The target is Thioredoxin-like protein 1, from Eumetazoa.

Target sequence: MSFVKIINDDSHFQAEMATAGSKLVVVDFTASWCGPCQRIAPVFDTLSTKYPKALFLKVDVDKCQETAASQGVSAMPTFIFFKSKTKIDKVRGADPVTLESKIKQYYGNDDGDVCDVAGHMDLSSFIVKTQCECFNESDQHPFANTQNTSGSYLESDCDEQLIMSVSFSQLVKIHSIKIRAPQEKGPRNIKLFTNQSTTLDFDRAESGTAVQELELTPNDLDGRPINLRFVKFQNVHNIQLFVKDNQTGSETTVIEYLGFIGSPVCTVNMGDFKRIGGKMGEGHESFHSR

Starting binder: SEEERERYLAIREELQRILRQYMFELELIVEEYEEMLEEMKRKKGKPSEKELRALYKEYMEFYEEQVEQYLQVLQMYLYVERQLEELQ

A model of the two together, with the target as the first chain:
């Protein structure tokens, strides 16, 4: 599994930097003819899954010549670190130990993310966009617009109701959701459902028993975290939001941003640590005996 | 060896992160239970003892599972700390 984004051209790079906000951005400047670049690529892919709150980009210097020139890339591979569009560090060459060390350094110091909940993170890197669905979205303002900050938006088509189905690449725990929407057309009453085998239709969403129901106020629509019943959202691979109505009874509902705060479900395997303990115990298997 | 020590340092850092997350989540579970209990007493006017026991069982069973997992991770952390002290 890899969360590395392949950058197609200079304008694509600029778009990704514009939407990254305060996230740590790690850019692999590479070339198809570069042997060392190819050898470290699997490491970069692995790191992208290990540090999901950071944005990992791969830039081919032959396809993105202006970007490579503007960043002063003179050797390959070069890894450049950004926060808030500002270059903060650089690693030249295929050095996986230094690369991960720098990622750890800046990953733990990220305080510009909207995630203020200790121990949890923005889950956007776990969303599988091709497996998300939305019923009653307009063709010109589809659900995908809620997944970026470019000023685009989702708008309902036939009436005020929406069903949004969000799928994750692995099981997650969800602590809170974030919604940014205009105060007049933003959602009000929402039913939440988890782990449905198919996207609910409006009749089943209306009659079904939700995991949780929310009544949003205008103040909830500025993107602040809206806490969920954490105990009920411990093993989520899919969450569906049924928007029943909006703030003012407007004919359509508008949502500018939809986000989730939580953490991946992590199973600690004692066997993996026992194998390390056995090797490092040198004839004493302390993990195994206690 | 330097490689062995670096491996243990990385493991310790990951275990510390996991332990902090367990402590945060355990606190959330208790706070959520207390909020649900107060809401039930205030809104229903007559929550049955059966409803109260069901809520308690749901939260306590989950809480106890998380505590048990936390303690297993803590044992791993203490082992790693001991190994790092011996490698100095």
């Amino acid at each position: 599994m890899s969360f590395v984004k392949i950058i197609n051209d200079d304008s694509h790079f600029q778009a990704e930097m514009a939407t990254a906000g305060s996230k740590l951005v790690v850019v692999d400047f590479t070339a198809s003819w570069c042997g060392p670049c190819q050898r470290i690529a699997p490491v970069f892919d692995t790191l992208s899954t290990k540090y999901p709150k950071a944005l990992f980009l791969k830039v081919d210097v032959d396809k993105c010549q202006e970007t490579a020139a503007s960043q002063g890339v003179s050797a390959m591979p070069t890894f450049i670190f950004f926060k808030s569009k500002t270059k903060i560090d650089k690693v030249r060459g295929a050095d996986p130990v230094t690369l991960e060390s720098k990622i750890k350094q800046y990953y733990g110091n990220d305080d510009g993310d909207v995630c203020d909940v200790a121990g949890h993170m923005d889950l956007s890197s776990f969303i599988v966009k091709t497996q998300c669905e939305c019923f009653n979205e307009s063709d010109q303002h589809p659900f995908a617009n809620t997944q970026n900050t470019s000023g685009s938006y989702l708008e309902s088509d036939c009436d005020e109701q929406l069903i949004m189905s969000v799928s994750f690449s692995q099981l997650v725990k969800i602590h809170s959701i974030k919604i940014r929407a205009p105060q007049e057309k933003g959602p009000r009453n929402i039913k939440l459902f988890t782990n449905q085998s198919t996207t609910l239709d409006f009749d089943r969403a209306e009659s079904g028993t939700a995991v949780q129901e929310l009544e949003l106020t205008p103040n909830d629509l500025d993107g602040r975290p809206i806490n969920l019943r954490f105990v009920k959202f411990q093993n989520v691979h899919n969450i569906q939001l049924f928007v029943k109505d909006n703030q003012t009874g407007s004919e359509t509902t508008v949502i500018e941003y939809l986000g989730f705060i939580g953490s991946p479900v992590c199973t600690v395997n004692m066997g993996d640590f026992k194998r390390i303990g056995g090797k490092m115990g040198e004839g004493h298997e302390s993990f195994h005996s206690r | 060896s330097e490689e062995e020590r670096e491996r243990y340092l990385a493991i310790r850092e990951e275990l510390q992160r996991i332990l902090r997350q367990y402590m945060f989540e355990l606190e959330l579970i208790v706070e959520e239970y207390e909020e649900m209990l107060e809401e039930m007493k205030r809104k229903k006017g007559k929550p049955s003892e059966k409803e109260l026991r069901a809520l308690y069982k749901e939260y306590m069973e989950f809480y106890e599972e998380q505590v048990e997992q936390y303690l297993q991770v803590l044992q791993m952390y203490l082992y790693v700390e001991r190994q790092l002290e011996e490698l100095q």

All structures here are models, and every statement about binding is a prediction drawn from a modeled interface rather than a measurement.

In round 1, the binder edit Phe62→Val raised predicted affinity and became the running best. Valine, on the second helix, touched the same target residues as the ring had, Val231 and Gln234, but the binder settled differently. Its Ile29 reached target Phe230, Met76 reached target Asn269, and Gln66 gained a hydrogen bond to target Lys173, while Tyr79 let go of target Gly277. The smaller hydrophobic side chain probably allowed a better fit elsewhere.

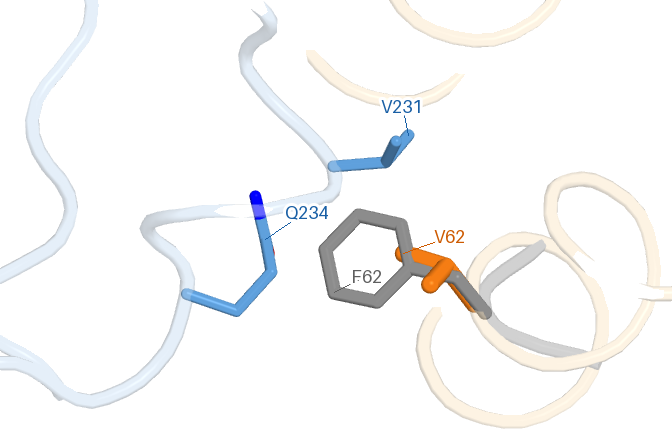
Phe62→Val beside target Val231 and Gln234, with the old binder laid onto the new pose, the old side chain gray, the new one orange and target residues blue. Each close-up shows one of several predicted models, with close polar atoms joined by dashes; the text counts only contacts that most of the models share.

Round 2 paired Leu15→Val with Glu32→Lys, and predicted affinity fell sharply. Position 15 kept its contact with target Phe273. Glu32, however, had lain against target Arg229 and Phe230 and hydrogen-bonded to the Phe230 backbone, whereas lysine only grazed target His175 and Asn227. The pose moved, and binder Gln21 and Glu25 lost hydrogen bonds to target Ser263 and His120. A positive charge beside an arginine was the likelier culprit, though neither edit was tested alone.

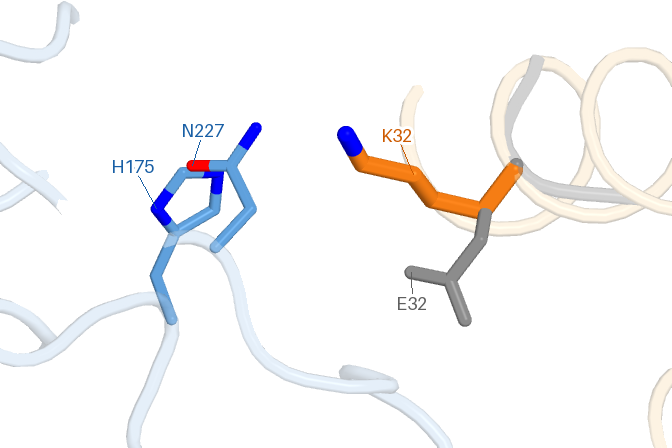
Glu32→Lys near target His175 and Asn227, with the old binder laid onto the new pose.

Tyr79→Phe, in round 3, left predicted affinity essentially unchanged and was not kept. Removing the hydroxyl from this second-helix ring traded contact with target Met270 for contact with target Phe273, apparently an even exchange of hydrophobic partners.

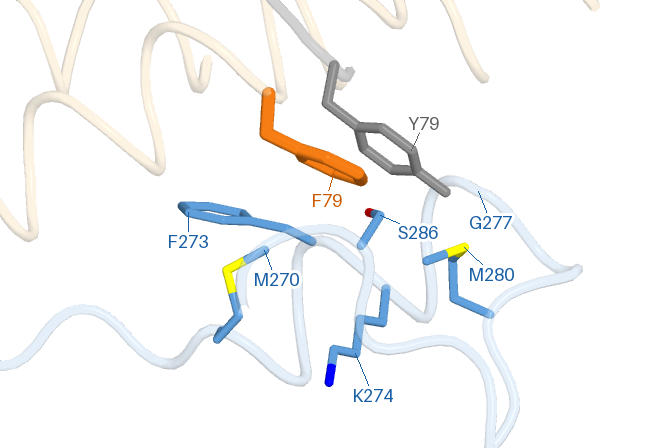
Tyr79→Phe among target Met270, Phe273, Lys274, Gly277 and Met280.

Round 4 combined Ile11→Phe, Glu25→His, Glu32→Lys and Met36→Arg, giving far lower predicted affinity. The variant could not be placed reliably, so only the old contacts were informative. Ile11 had touched target Phe273 and Ile276, Glu25 had formed a salt bridge with target Lys173, and Glu32 and Met36 had both met target Arg229. Removing acids and adding bases opposite these positive residues plausibly caused repulsion, but the blame could not be divided.

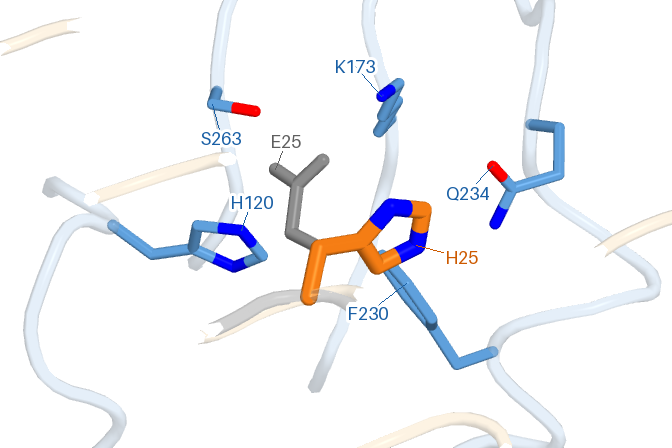
Glu25→His with target His120, Lys173, Phe230, Gln234 and Ser263, the variant laid onto the earlier design's pose.

With Val62→Thr in round 5, predicted affinity dropped. The pose shifted, yet threonine still touched target Val231 and Gln234, so the contacts alone did not explain the loss. Threonine has nearly valine's shape with a hydroxyl replacing a methyl, which suggested that this spot prefers a nonpolar group.

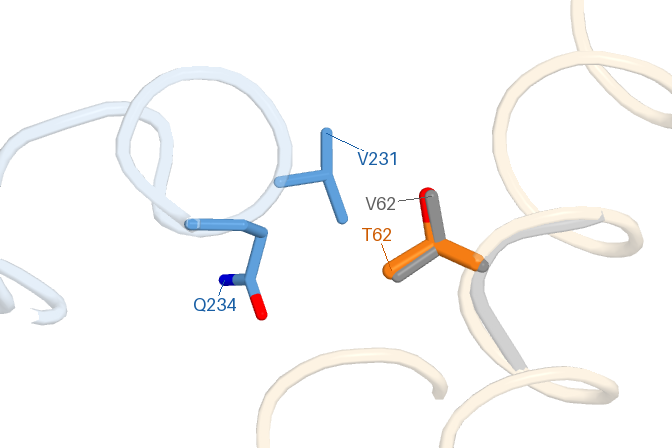
Val62→Thr beside target Val231 and Gln234, with the old binder laid onto the new pose.

Round 6 brought Glu25→Asp and Val73→Gln, and the higher predicted affinity made this the running best. The shorter acid on the first helix kept the salt bridge to target Lys173 and the contact with target Phe230, but gave up hydrogen bonds to target His120 and Ser263. On the second helix, Val73 had hardly reached target Val268; glutamine lay against target Thr267 and hydrogen-bonded to the Val268 backbone. As the binder moved, its Leu15 and Ile18 met the target's Cys266–Val268 loop, although Ile29 left target Val231. A better hold on that loop may have outweighed the losses, but the two edits were not separated.

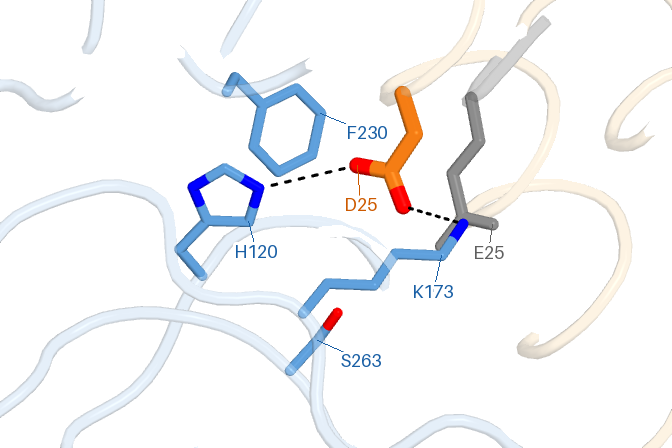
Glu25→Asp with target His120, Lys173, Phe230 and Ser263.

Round 7 tried Leu28→Met and Met76→Phe, with no appreciable change in predicted affinity. Met28 added target His120 and His175 to the existing Phe230 contact, and Phe76 added target Val268 to Met270 and Phe273. In the shifted pose, binder Arg7 gained target Phe273 while Tyr79 and Val80 lost it. The bulkier pair seemed to rearrange the packing without improving it, and was left behind.

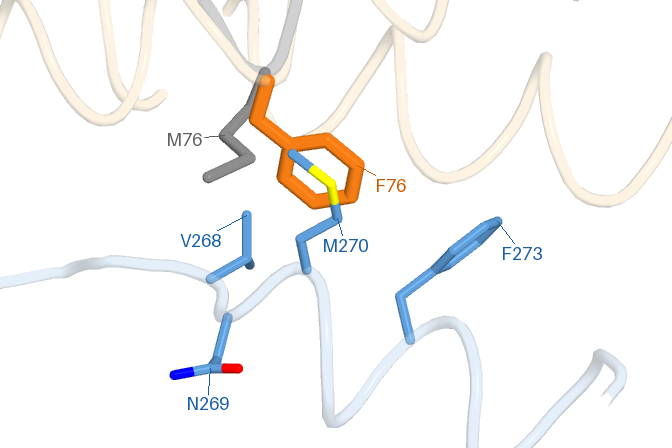
Met76→Phe with target Val268, Asn269, Met270 and Phe273, the old binder laid onto the new pose.

In round 8, Met23→Gln, Phe24→Ile, Leu28→Thr and Gln66→Asn together gave higher predicted affinity, and all were carried into the running best. Position 23 had no lasting target contact before or after, and Ile24 covered target Gly119 and His120 as the ring had. Thr28 stayed against target Phe230 and added a hydrogen bond to target His120. Asn66, on the second helix, kept the bond to target Lys173 and added one to target Gln234. The pose adjusted, returning binder Ile29 to target Val231 but costing Glu32 a bond to that residue's backbone. Short polar side chains may suit the polar rim around Phe230, though no single edit could be credited.

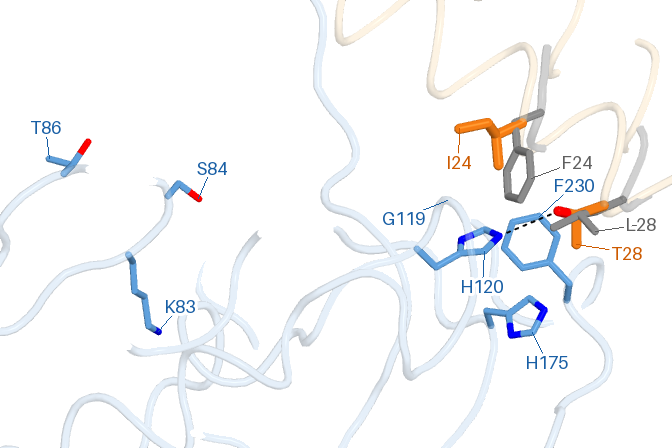
Phe24→Ile and Leu28→Thr with target residues including Gly119, His120, His175 and Phe230.

Round 9 made the reversal Val62→Phe, and predicted affinity was lower. The ring touched target Val231 but lost Gln234. With rounds 1 and 5, this pointed to a site that favors a side chain both compact and hydrophobic.

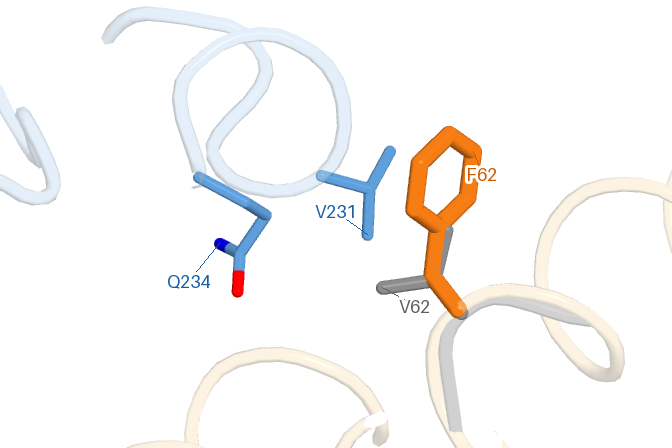
Val62→Phe beside target Val231 and Gln234, with the old binder laid onto the new pose.

Predicted affinity held level after Tyr59→His in round 10, so the tyrosine stayed. Histidine preserved this second-helix position's contact with target Val231 but lost the hydrogen bond to target Arg229. That bond seemed dispensable, perhaps because binder Glu32 and Glu58 also engaged the arginine.

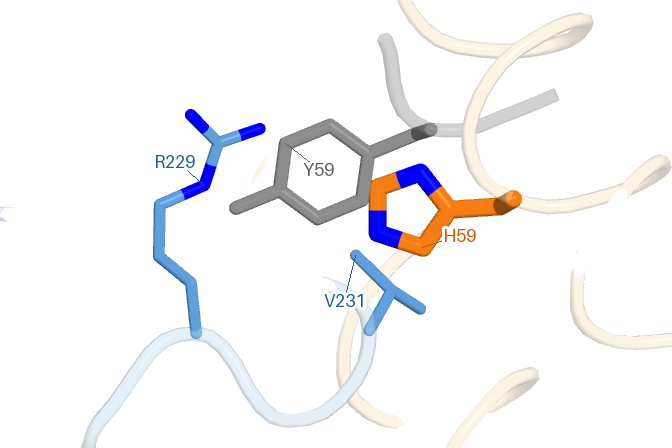
Tyr59→His with target Arg229 and Val231.

Round 11 introduced Glu4→Lys, Ile11→Ala, Ile18→Val and Glu58→Asp, which lowered predicted affinity. Lys4 only brushed target Ile276, where glutamate had rested. Ala11 kept target Phe273 but lost Val268 and Ile276, and Val18 kept target Cys266 but lost Thr267. Glu58 had formed salt bridges with target Arg229 and Lys232, whereas aspartate held no lasting contact, and binder Tyr59 also lost its bond to Arg229. The shortened side chains probably lacked reach, though their separate costs remained unknown.

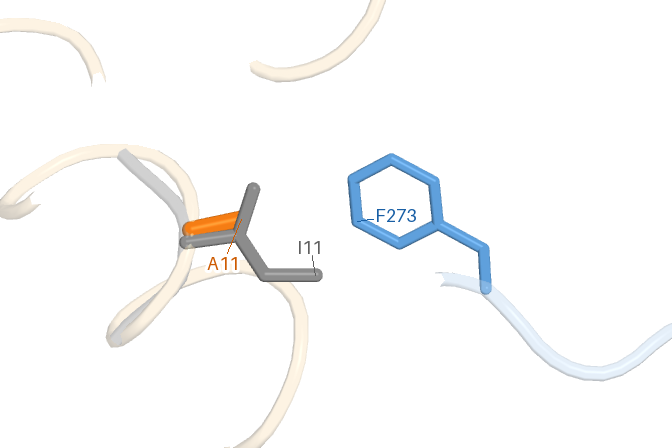
Ile11→Ala beside target Phe273, with the old binder laid onto the new pose.

For Arg7→Gly, Tyr8→Phe, Arg17→Ala and Tyr79→Phe in round 12, predicted affinity was about the same, and none was retained. Glycine all but lost the contact Arg7 had made with target Ile276, and position 17 stayed clear of the target. Phe8 still met target Phe273 and Ile276, and Phe79 still met Phe273, suggesting that these tyrosines contributed through their rings rather than their hydroxyls.

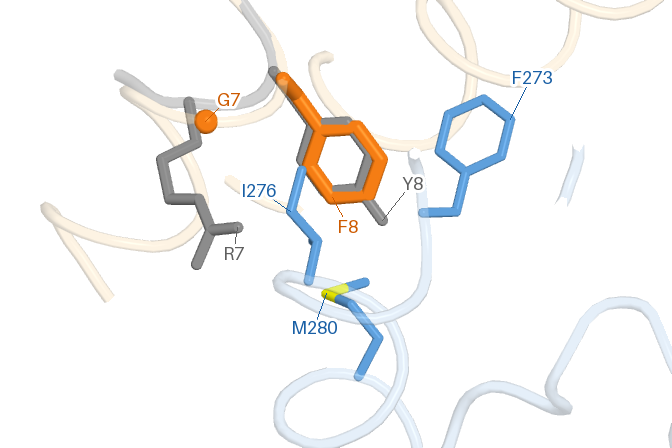
Tyr8→Phe and Arg7→Gly near target Phe273, Ile276 and Met280, with the old binder laid onto the new pose.

Round 13's edit, Glu3→Phe, made no real difference to predicted affinity and was dropped. Neither side chain, at the start of the first helix, engaged the target consistently, so the ring presumably had nothing to bury against.

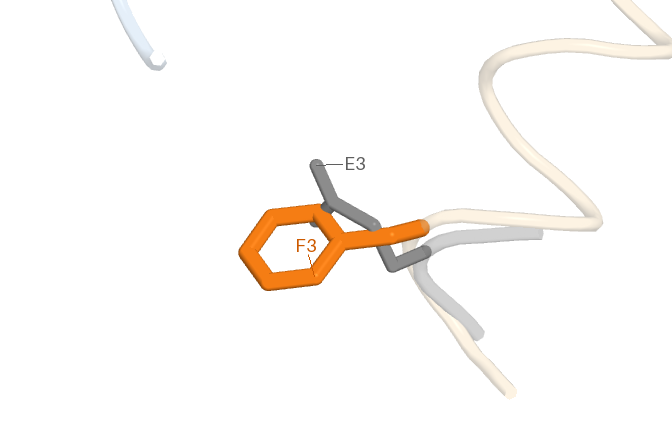
Glu3→Phe with the old binder laid onto the new pose and no target residue close enough to be drawn.

In round 14, Glu4→Asn left predicted affinity much as it was and was not adopted. Both side chains rested against target Ile276, a contact that apparently did not need the negative charge.

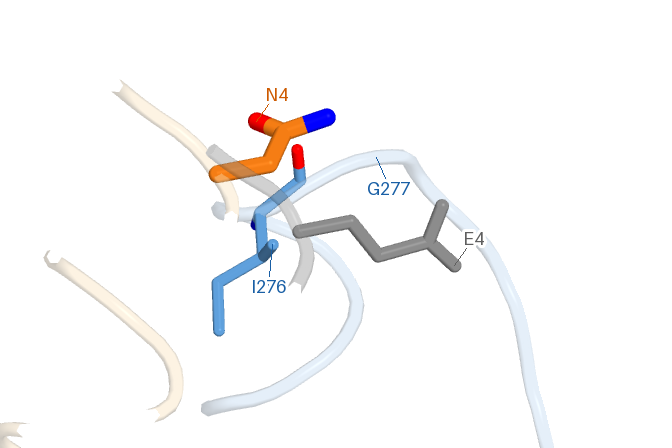
Glu4→Asn near target Ile276 and Gly277.

The best design overall came from round 8, carrying Met23→Gln, Phe24→Ile, Glu25→Asp, Leu28→Thr, Phe62→Val, Gln66→Asn and Val73→Gln. Its predicted affinity was far higher than the starting binder's, and its interface was modeled with confidence.

Final binder: SEEERERYLAIREELQRILRQYQIDLETIVEEYEEMLEEMKRKKGKPSEKELRALYKEYMEVYEENVEQYLQQLQMYLYVERQLEELQ

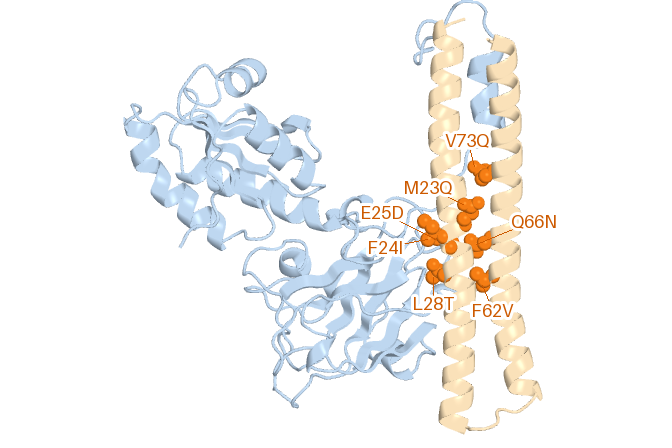
The whole final complex, with the target pale blue, the binder pale orange and the side chains that differ from the start as orange spheres.

Against this target, the predictions favored acids facing the basic residues: binder Asp25 at Lys173, Glu32 at Arg229 and the Phe230 backbone, and the long Glu58 at Arg229 and Lys232. They favored compact hydrophobic side chains around target Phe230 and Val231, namely Ile29 and, on the clearest evidence, Val62. Binder Tyr8, Ile11, Leu15, Ile18, Met76, Tyr79 and Val80 supplied nonpolar cover along the target's Cys266–Ile276 stretch. Hydrogen bonds from binder Thr28, Asn66 and Gln73 to target His120, Lys173, Gln234 and the Val268 backbone accompanied gains, though always within grouped edits. The predictions argued against an aromatic or polar residue at binder position 62 and, less cleanly, against positive charge opposite target Arg229 or shortening positions 11, 18 and 58.